Side-chain swaps in a minibinder against a DUF302 domain-containing protein

Target sequence: MNVDKIAVDRFRILSSRPFDAVVTALKSAVGQPDWNQFVRASQAAASASDFERVVQRGLGRTGFMLFAEFDLGAVLRRESKSDAPKSVRFLVGNPLIMREMVKHVPDAGSYAPVTILVDERPDGVHLSYDRMESYLLPYGNTEALAVARDLDAKITALLRDCAG

Starting binder sequence: SADEAMADRMIASLLARAEAIKNGDFTEDERFDLGWYLLFSIIFYMAVVHFDLPAARRARNDAIVNRILDEIFEEGPDGKMRVKPKRRS

Modelled complex:
């Protein structure tokens, strides 16, 4: 059994916008396909090119889609019955970008889709994301790192736009 | 082949997750979360290895995935995909 240590770079932005405004902006910037239809169309694809076209139809203008949204604050709201800090975990990604990293570095599959946390704190709304480049750096693969840097730049731009 | 071995592991994982959703003692919120992970896992499998497989393996795996989708998910009242309610047994 081996243990590997990876130094991770966490990107964080503080926003003065209301939480719901940040979340609405993020969700509007990414694709939200009907997942049953999307998965079934993906299964029906006759080739990799057909699969790529199915994915492209599910992407938003930013080139990403929303895979999942987890309301982390729900437990606190149930217990307090009033003002709990809002917190949502998003899984955001693009299967074609993930494929390009995984074909060079199989372990990249453990880090996609990316996780974005948006949460209320006393000083405002925080948006945070762990950079893919830092996960992949120890593997030394030039092709995967180039994809990861491009992915990180796009996610960072998305978060800056959402933050206002 | 390496691709076939990877596909076998991924398909086995999808089947295990589907079985857990059908038979597990989960709340409806937990079932919702598990359903999202299952859908993501299917797309991941498609992106990573499916189209690199021989045609016979692709067809077999397509049938498995379609069966999982039919067993686990339904169209909700809003027209959107959701996990079927747990059946009483």
């Amino acid at each position: 059994m081996n243990v590997d240590k990876i130094a991770v770079d966490r990107f964080r932005i503080l926003s003065s916008r209301p939480f719901d405004a940040v979340v609405t902006a993020l969700k509007s910037a990414v694709g939200q396909p009907d997942w049953n239809q999307f998965v079934r169309a993906s299964q029906a694809a006759a080739s990799a090119s057909d699969f790529e076209r199915v994915v492209q139809r599910g992407l938003g203008r930013t080139g990403f889609m929303l895979f999942a949204e987890f309301d982390l604050g729900a437990v606190l709201r149930r217990e307090s019955k009033s003002d709990a800090p809002k917190s949502v975990r998003f899984l955001v990604g693009n299967p074609l970008i993930m494929r390009e990293m995984v074909k060079h570095v199989p372990d990249a599959g453990s880090y996609a889709p990316v996780t974005i946390l948006v949460d209320e704190r006393p000083d405002g709304v925080h948006l945070s994301y762990d950079r893919m480049e830092s996960y992949l750096l120890p593997y030394g693969n030039t092709e995967a790192l180039a994809v990861a840097r491009d992915l990180d730049a796009k996610i960072t731009a998305l978060l800056r736009d959402c933050a206002g | 082949s390496a691709d076939e071995a990877m596909a076998d592991r991924m398909i086995a994982s999808l089947l295990a997750r589907a079985e857990a959703i059908k038979n597990g003692d989960f709340t409806e919120d937990e079932r919702f979360d598990l359903g999202w992970y299952l859908l993501f896992s299917i797309i991941f499998y498609m992106a990573v290895v499916h189209f690199d497989l021989p045609a016979a393996r692709r067809a077999r795996n397509d049938a498995i995935v379609n069966r999982i989708l039919d067993e686990i998910f339904e169209e909700g009242p809003d027209g959107k995909m959701r996990v079927k309610p747990k059946r009483r047994s």

The target is a DUF302 domain-containing protein, or one domain of it. Its site is largely nonpolar, combining helix residues such as W35, F38, F51, P95 and M98 with strand residues F67, A68 and F70. The 89-residue binder meets it mainly through helix 2, with further contacts from a loop, helix 3 and strand 2.

All structures and effects here are computed predictions, with no laboratory measurement behind them. Each mutant makes one swap in the binder and is compared with the parent sequence, the best design up to that point.

1. Binder V65, on helix 3, rests against target Q43. What does V65→L do? Result: The predicted effect is neutral, and the parent sequence stays. Leucine only grazes Q43, and binder D62 loses its hydrogen bond to that residue. A larger nonpolar group seems to offer little beside this polar side chain.

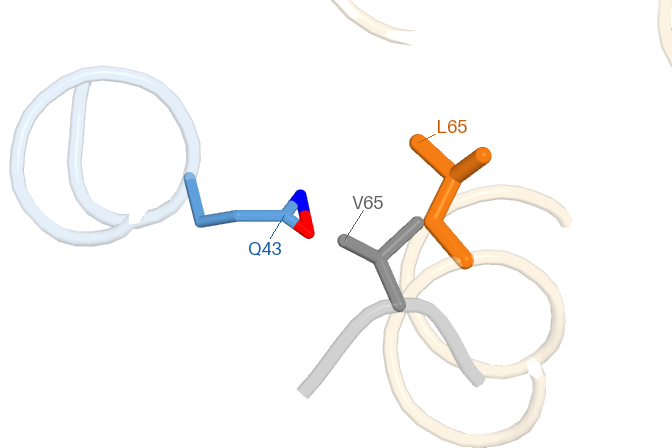
V65→L beside target Q43, with the old side chain in gray, the new one in orange and the target in blue. Each close-up shows one of several predicted models, with close polar atoms joined by dashes; the text goes by what most predictions agree on, which may be fewer bonds.

2. Binder Y37, on helix 2, lies against target F70. How does Y37→R fare? Result: The predicted effect is strongly positive, and this mutant becomes the parent sequence. Arginine lies along target L91 and hydrogen-bonds to T115. The pose shifts, binder D33 gains a salt bridge with target R89, and binder F40 reaches target G93 and N94. Arginine's long stem and polar tip probably suit this mixed surface and help reseat the helix.

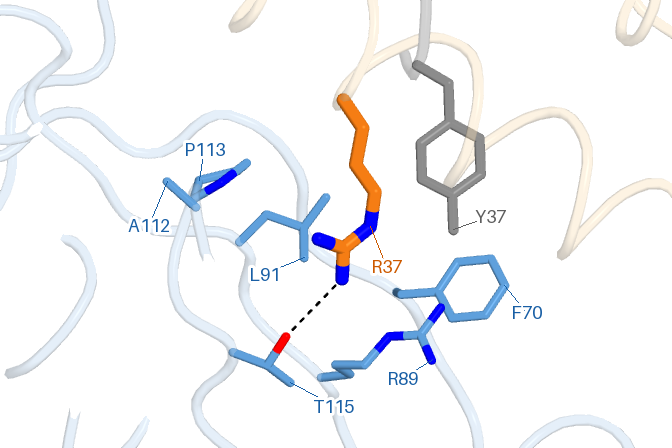
Y37→R with target F70, R89, L91 and T115.

3. Binder D29, on helix 2, now touches target F70. What follows from D29→V? Result: The predicted effect is negative, so aspartate stays. Valine finds no lasting partner, while binder R37 loses target L91 and binder F40 loses target G93 and N94. A short, branched nonpolar side chain may be unable to hold this end of the interface.

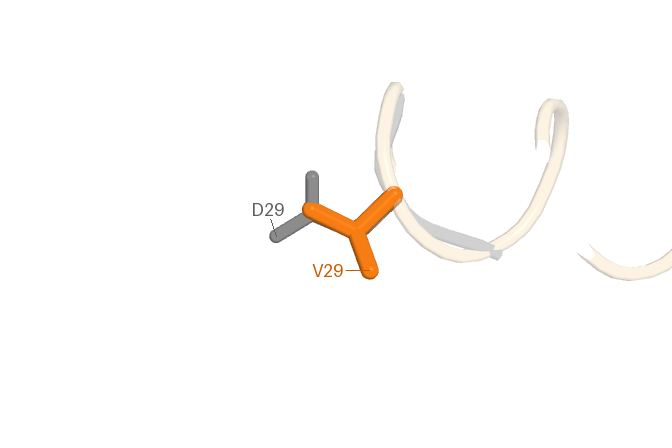
D29→V, with the old binder overlaid on the new pose and no target residue near enough to draw.

4. Binder A47, on helix 2, touches target F51 and makes a backbone hydrogen bond to target R99. What does A47→P bring? Result: The swap has a strongly negative predicted effect and is dropped. Proline touches both residues, but the hydrogen bond disappears, as does the one from binder R37 to target T115. Proline lacks a backbone NH and likely distorts the main binding helix.

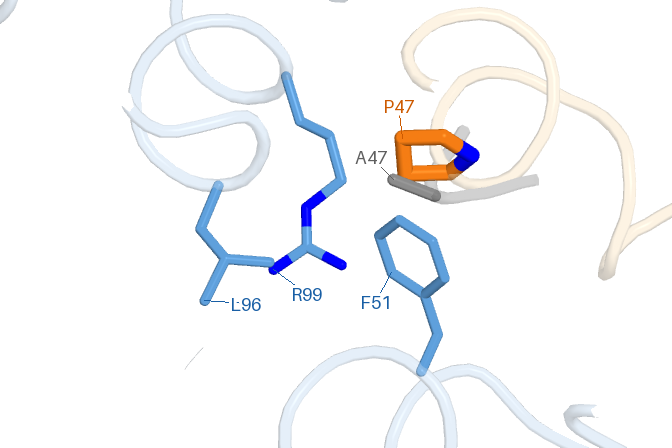
A47→P with target F51, L96 and R99.

5. Binder W36, on helix 2, nestles against target W35, F67 and A68. What happens with W36→T? Result: Tryptophan stays, because the predicted effect is negative. Threonine only brushes F67 and A68, and binder R37 loses its hold on target L91 and T115. The small side chain probably cannot span the target's helix and strand as the broad indole ring does.

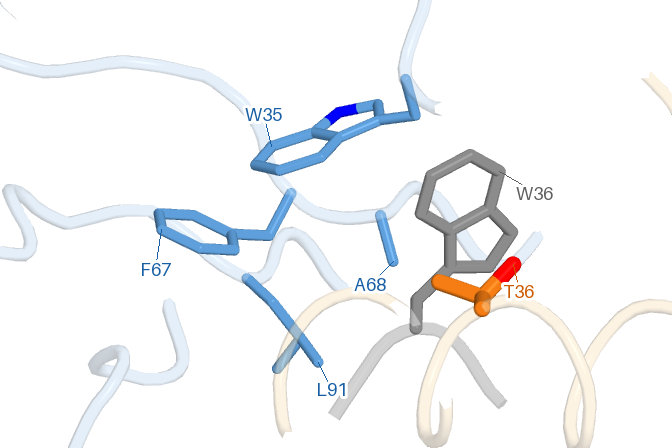
W36→T with target W35, F67, A68 and L91.

6. Binder F40, on helix 2, sits in a pocket of target F67, G93, N94, P95, M98, A112 and P113. How does F40→M compare? Result: The predicted effect is strongly negative, and the parent sequence stands. The pose shifts, leaving methionine against target F67, L91 and P113, and binder R37 loses its hydrogen bond. A flexible chain, though hydrophobic, apparently fills this pocket less well than a flat ring.

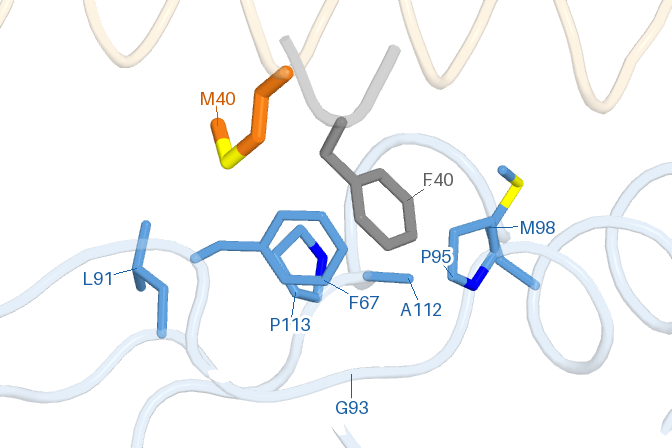
F40→M with target F67, L91, G93, P95, M98 and P113.

7. Binder D33, on helix 2, forms a salt bridge with target R89. What is the effect of D33→F? Result: It is predicted to be strongly negative, so the swap is discarded. Phenylalanine leans on target R89 and L91 but cannot pair with the charge, and binder R37 loses target L91 and T115. The ring may crowd out that neighbouring arginine as well as removing the salt bridge.

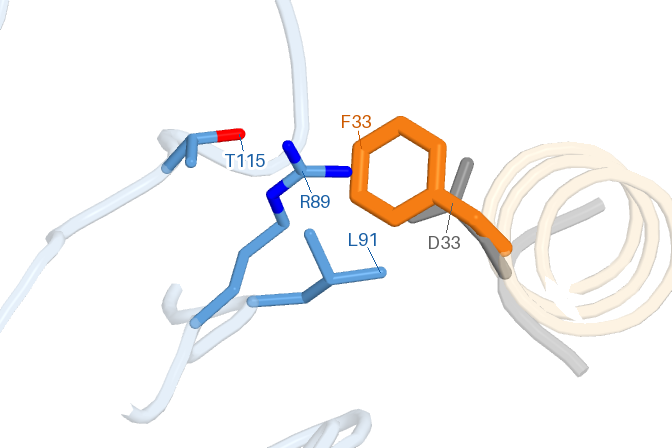
D33→F with target R89, L91 and T115.

8. Binder F44, on helix 2, meets M98, R99 and V102 on a target helix. What does F44→A do? Result: With a strongly positive predicted effect, this mutant becomes the parent sequence. Alanine touches only M98. Binder A47 trades its hydrogen bond to target R99 for close packing, and binder V48 reaches target V102. Removing the rigid ring plausibly lets the two helices settle together.

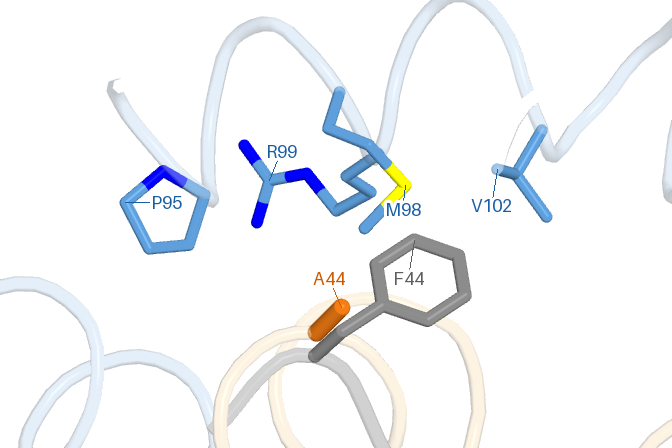
F44→A with target P95, M98, R99 and V102.

9. In this parent sequence, binder D29 touches target F70 and forms a salt bridge with R78. How does D29→M fare? Result: The predicted effect is neutral, and aspartate remains. Methionine gives up the salt bridge but lies against target F70 and V75. Unlike valine, it stays in touch with the target, and its nonpolar contact may offset the lost charge pair.

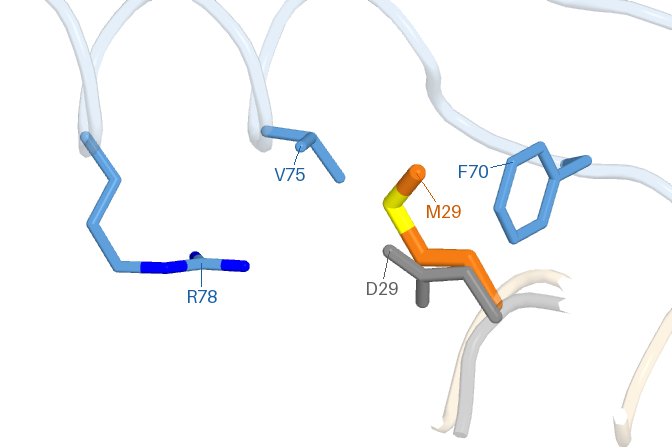
D29→M with target F70, V75 and R78.

10. Binder F32, on helix 2, covers target strand residues A68, E69 and F70. What comes of F32→E? Result: The swap is predicted to be neutral and is not kept. Glutamate retains only F70. Binder D29 loses target F70 and R78, while binder D33 picks up F70. The contacts do not explain why these losses cost so little.

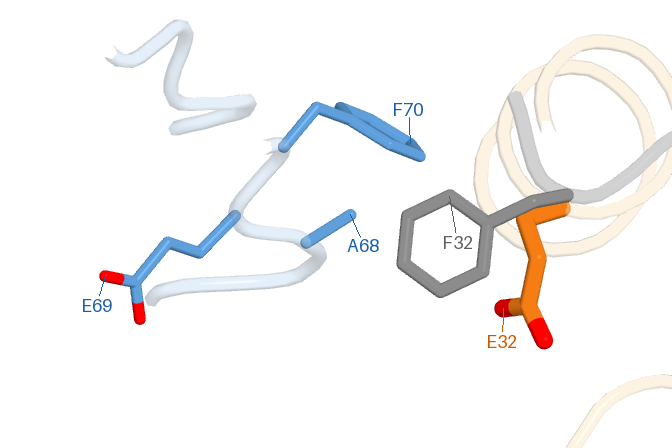
F32→E with target A68, E69 and F70.

11. Binder I43, on helix 2, sits among target W35, F38, F51, F67 and P95. What does I43→L change? Result: The predicted effect is positive, and leucine enters the parent sequence. It keeps all those partners except W35, and binder L69 gains target Q43. Leucine branches farther from the backbone, which may suit both the helix and this aromatic cluster, though the contacts alone do not show why.

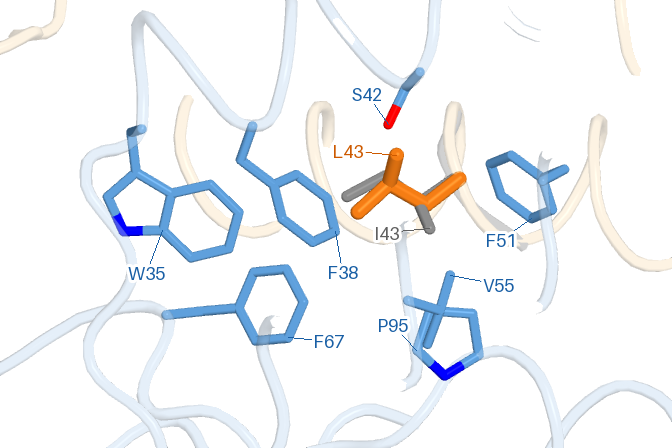
I43→L with target W35, F38, F51, F67 and P95.

12. Binder A44 touches only target M98. What happens with A44→L? Result: Alanine stays, as the predicted effect is neutral. Leucine reaches target M98, R99 and V102, just as phenylalanine does in the earlier parent sequence. This suggests that the ring's bulk or rigidity is the difficulty, and that these extra contacts bring no net benefit.

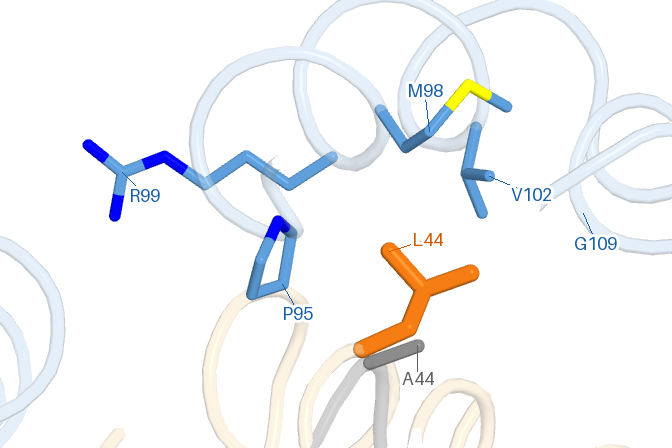
A44→L with target M98, R99 and V102.

13. Binder F40 still fills the pocket bounded by target F67, G93 to P95, M98, A112 and P113. How does F40→N fare? Result: The predicted effect is negative, and phenylalanine is retained. Asparagine keeps only F67 and P113. Binder R37 gains a hydrogen bond to the target P113 backbone, but this apparently cannot make up for a small polar amide in a mostly nonpolar pocket.

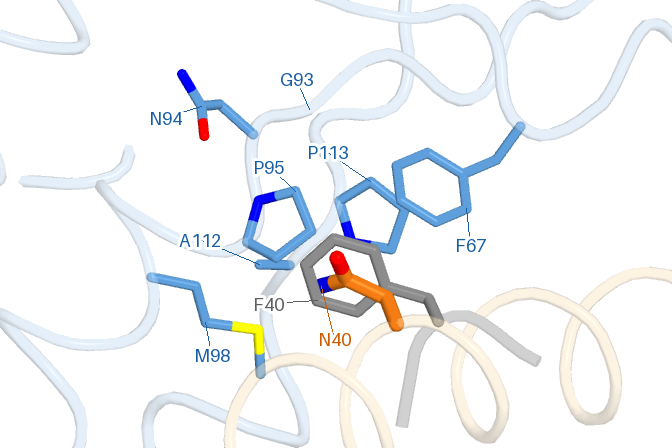
F40→N with target F67, G93, N94, P95, M98, A112 and P113.

14. Binder V48, on helix 2, rests on target R99 and V102. What does V48→I do? Result: A neutral predicted effect leaves the parent sequence unchanged. Isoleucine meets the same residues, so its extra carbon seems to be accommodated without finding anything new to hold.

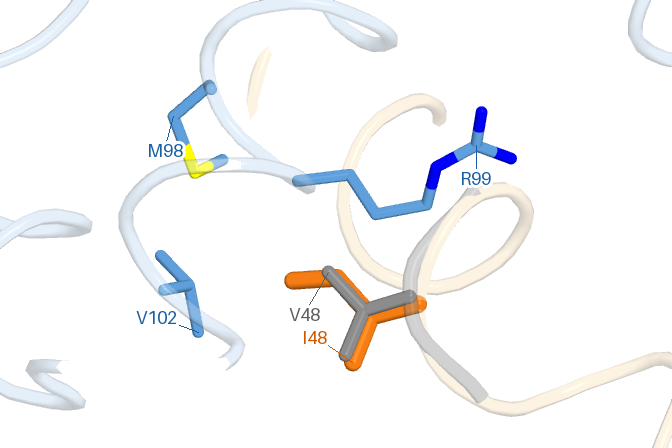
V48→I with target M98, R99 and V102.

15. Binder L69, on helix 3, touches target Q43. What follows from L69→F? Result: The predicted effect is neutral, so leucine stays. Phenylalanine keeps Q43 and adds target V39. As at binder position 65, extra nonpolar bulk on helix 3 appears to matter little.

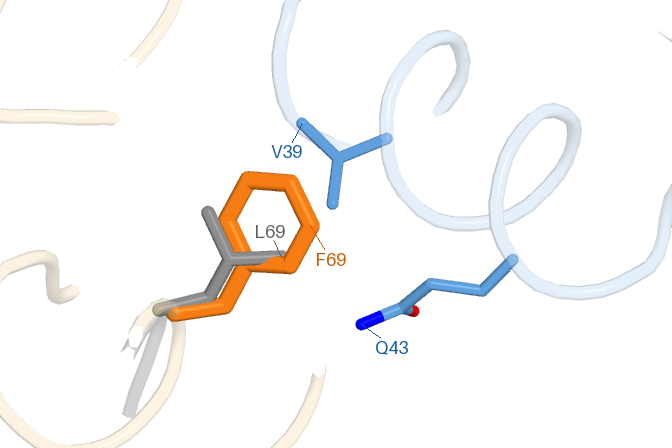
L69→F with target V39 and Q43.

16. Binder M81, on strand 2, lies against target W35 and V39. How does M81→Q compare? Result: This mutant is set aside, its predicted effect being negative. Glutamine keeps W35 but exchanges V39 for target N36, and binder L43 loses target F51. Although similar in length, the amide probably suits this nonpolar patch less well than methionine's thioether.

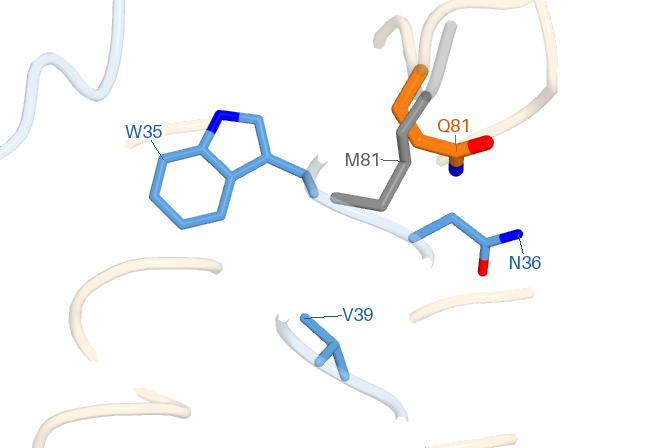
M81→Q with target W35, N36 and V39.

17. The ring of binder F40 contacts target F67, P95, P113 and the rest of their pocket. What does F40→W bring? Result: The effect is predicted to be neutral, and phenylalanine stays. Tryptophan preserves every pocket contact. Set beside methionine and asparagine, it suggests that the pocket prefers an aromatic ring and has room for a larger one.

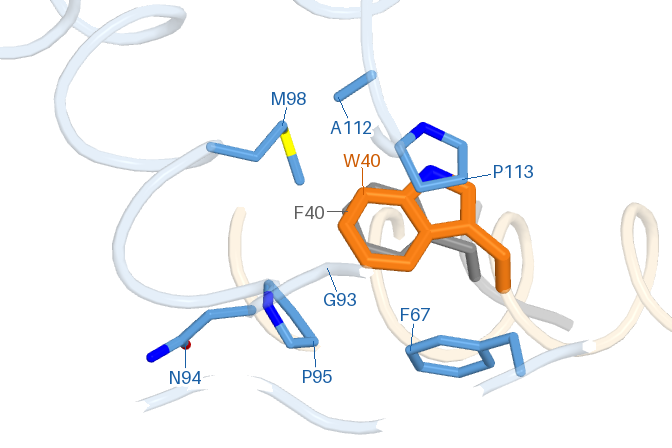
F40→W with target F67, G93, N94, P95, M98, A112 and P113.

18. Binder M81 spans target W35 and V39, a helical turn apart. What happens with M81→G? Result: The predicted effect is strongly negative, and methionine is kept. Glycine scarcely reaches W35, and binder G79 loses its backbone hydrogen bond to target N36. Removing the side chain likely uncovers the patch and loosens the strand, which would account for a greater cost than with glutamine.

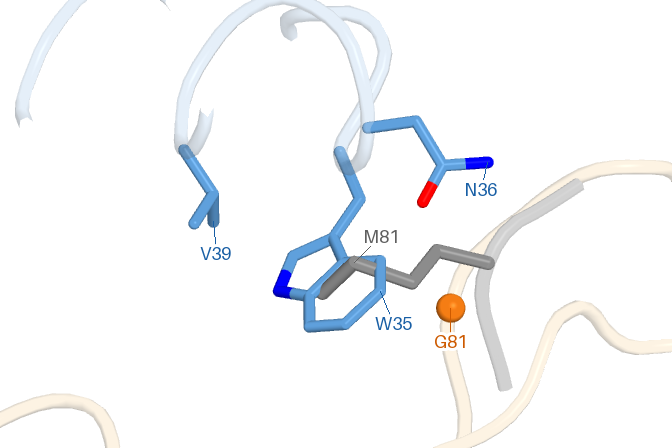
M81→G with target W35, N36 and V39.

The best design overall carries Y37→R/F44→A/I43→L. Relative to the start, the predicted effect is strongly positive, and the interface is modelled with confidence.

Final binder sequence: SADEAMADRMIASLLARAEAIKNGDFTEDERFDLGWRLLFSILAYMAVVHFDLPAARRARNDAIVNRILDEIFEEGPDGKMRVKPKRRS

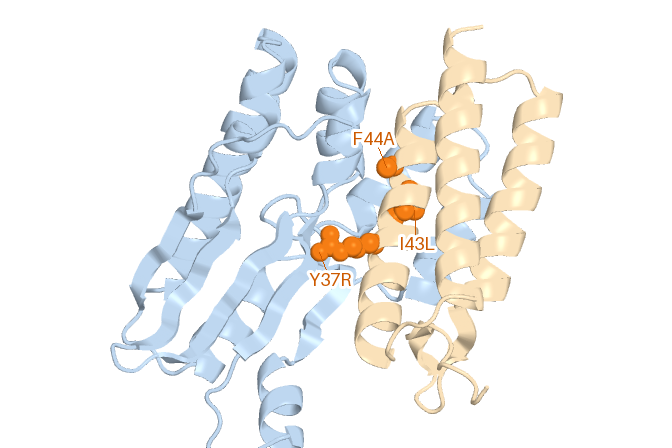
The final complex, with the target in pale blue, the binder in pale orange and the side chains that differ from the start as orange spheres.

Against this target, the predictions favor a hydrophobic core on binder helix 2. It has an aromatic ring, phenylalanine or tryptophan, at position 40 in the pocket around target F67, P95 and P113. Tryptophan at 36 spans target W35, F67 and A68, and leucine at 43 sits among target F38, F51 and F67. Position 44, facing target M98, does well with alanine and tolerates leucine.

Beside that core, they favor specific polar partners: aspartate at binder position 33 for target R89, and arginine at 37 for target L91 and T115. On binder strand 2, methionine at 81 covers target W35 and V39. Binder position 29 accepts aspartate or methionine, while positions 32, 48, 65 and 69 are indifferent to the one swap tried at each.

The predictions disfavor proline at binder position 47, phenylalanine at 33 or 44, valine at 29, threonine at 36, the nonaromatic side chains tried at 40, and glutamine or glycine at 81. Overall, they favor side chains whose shape and chemistry let their neighbours stay seated, and touching more of the target is not enough by itself.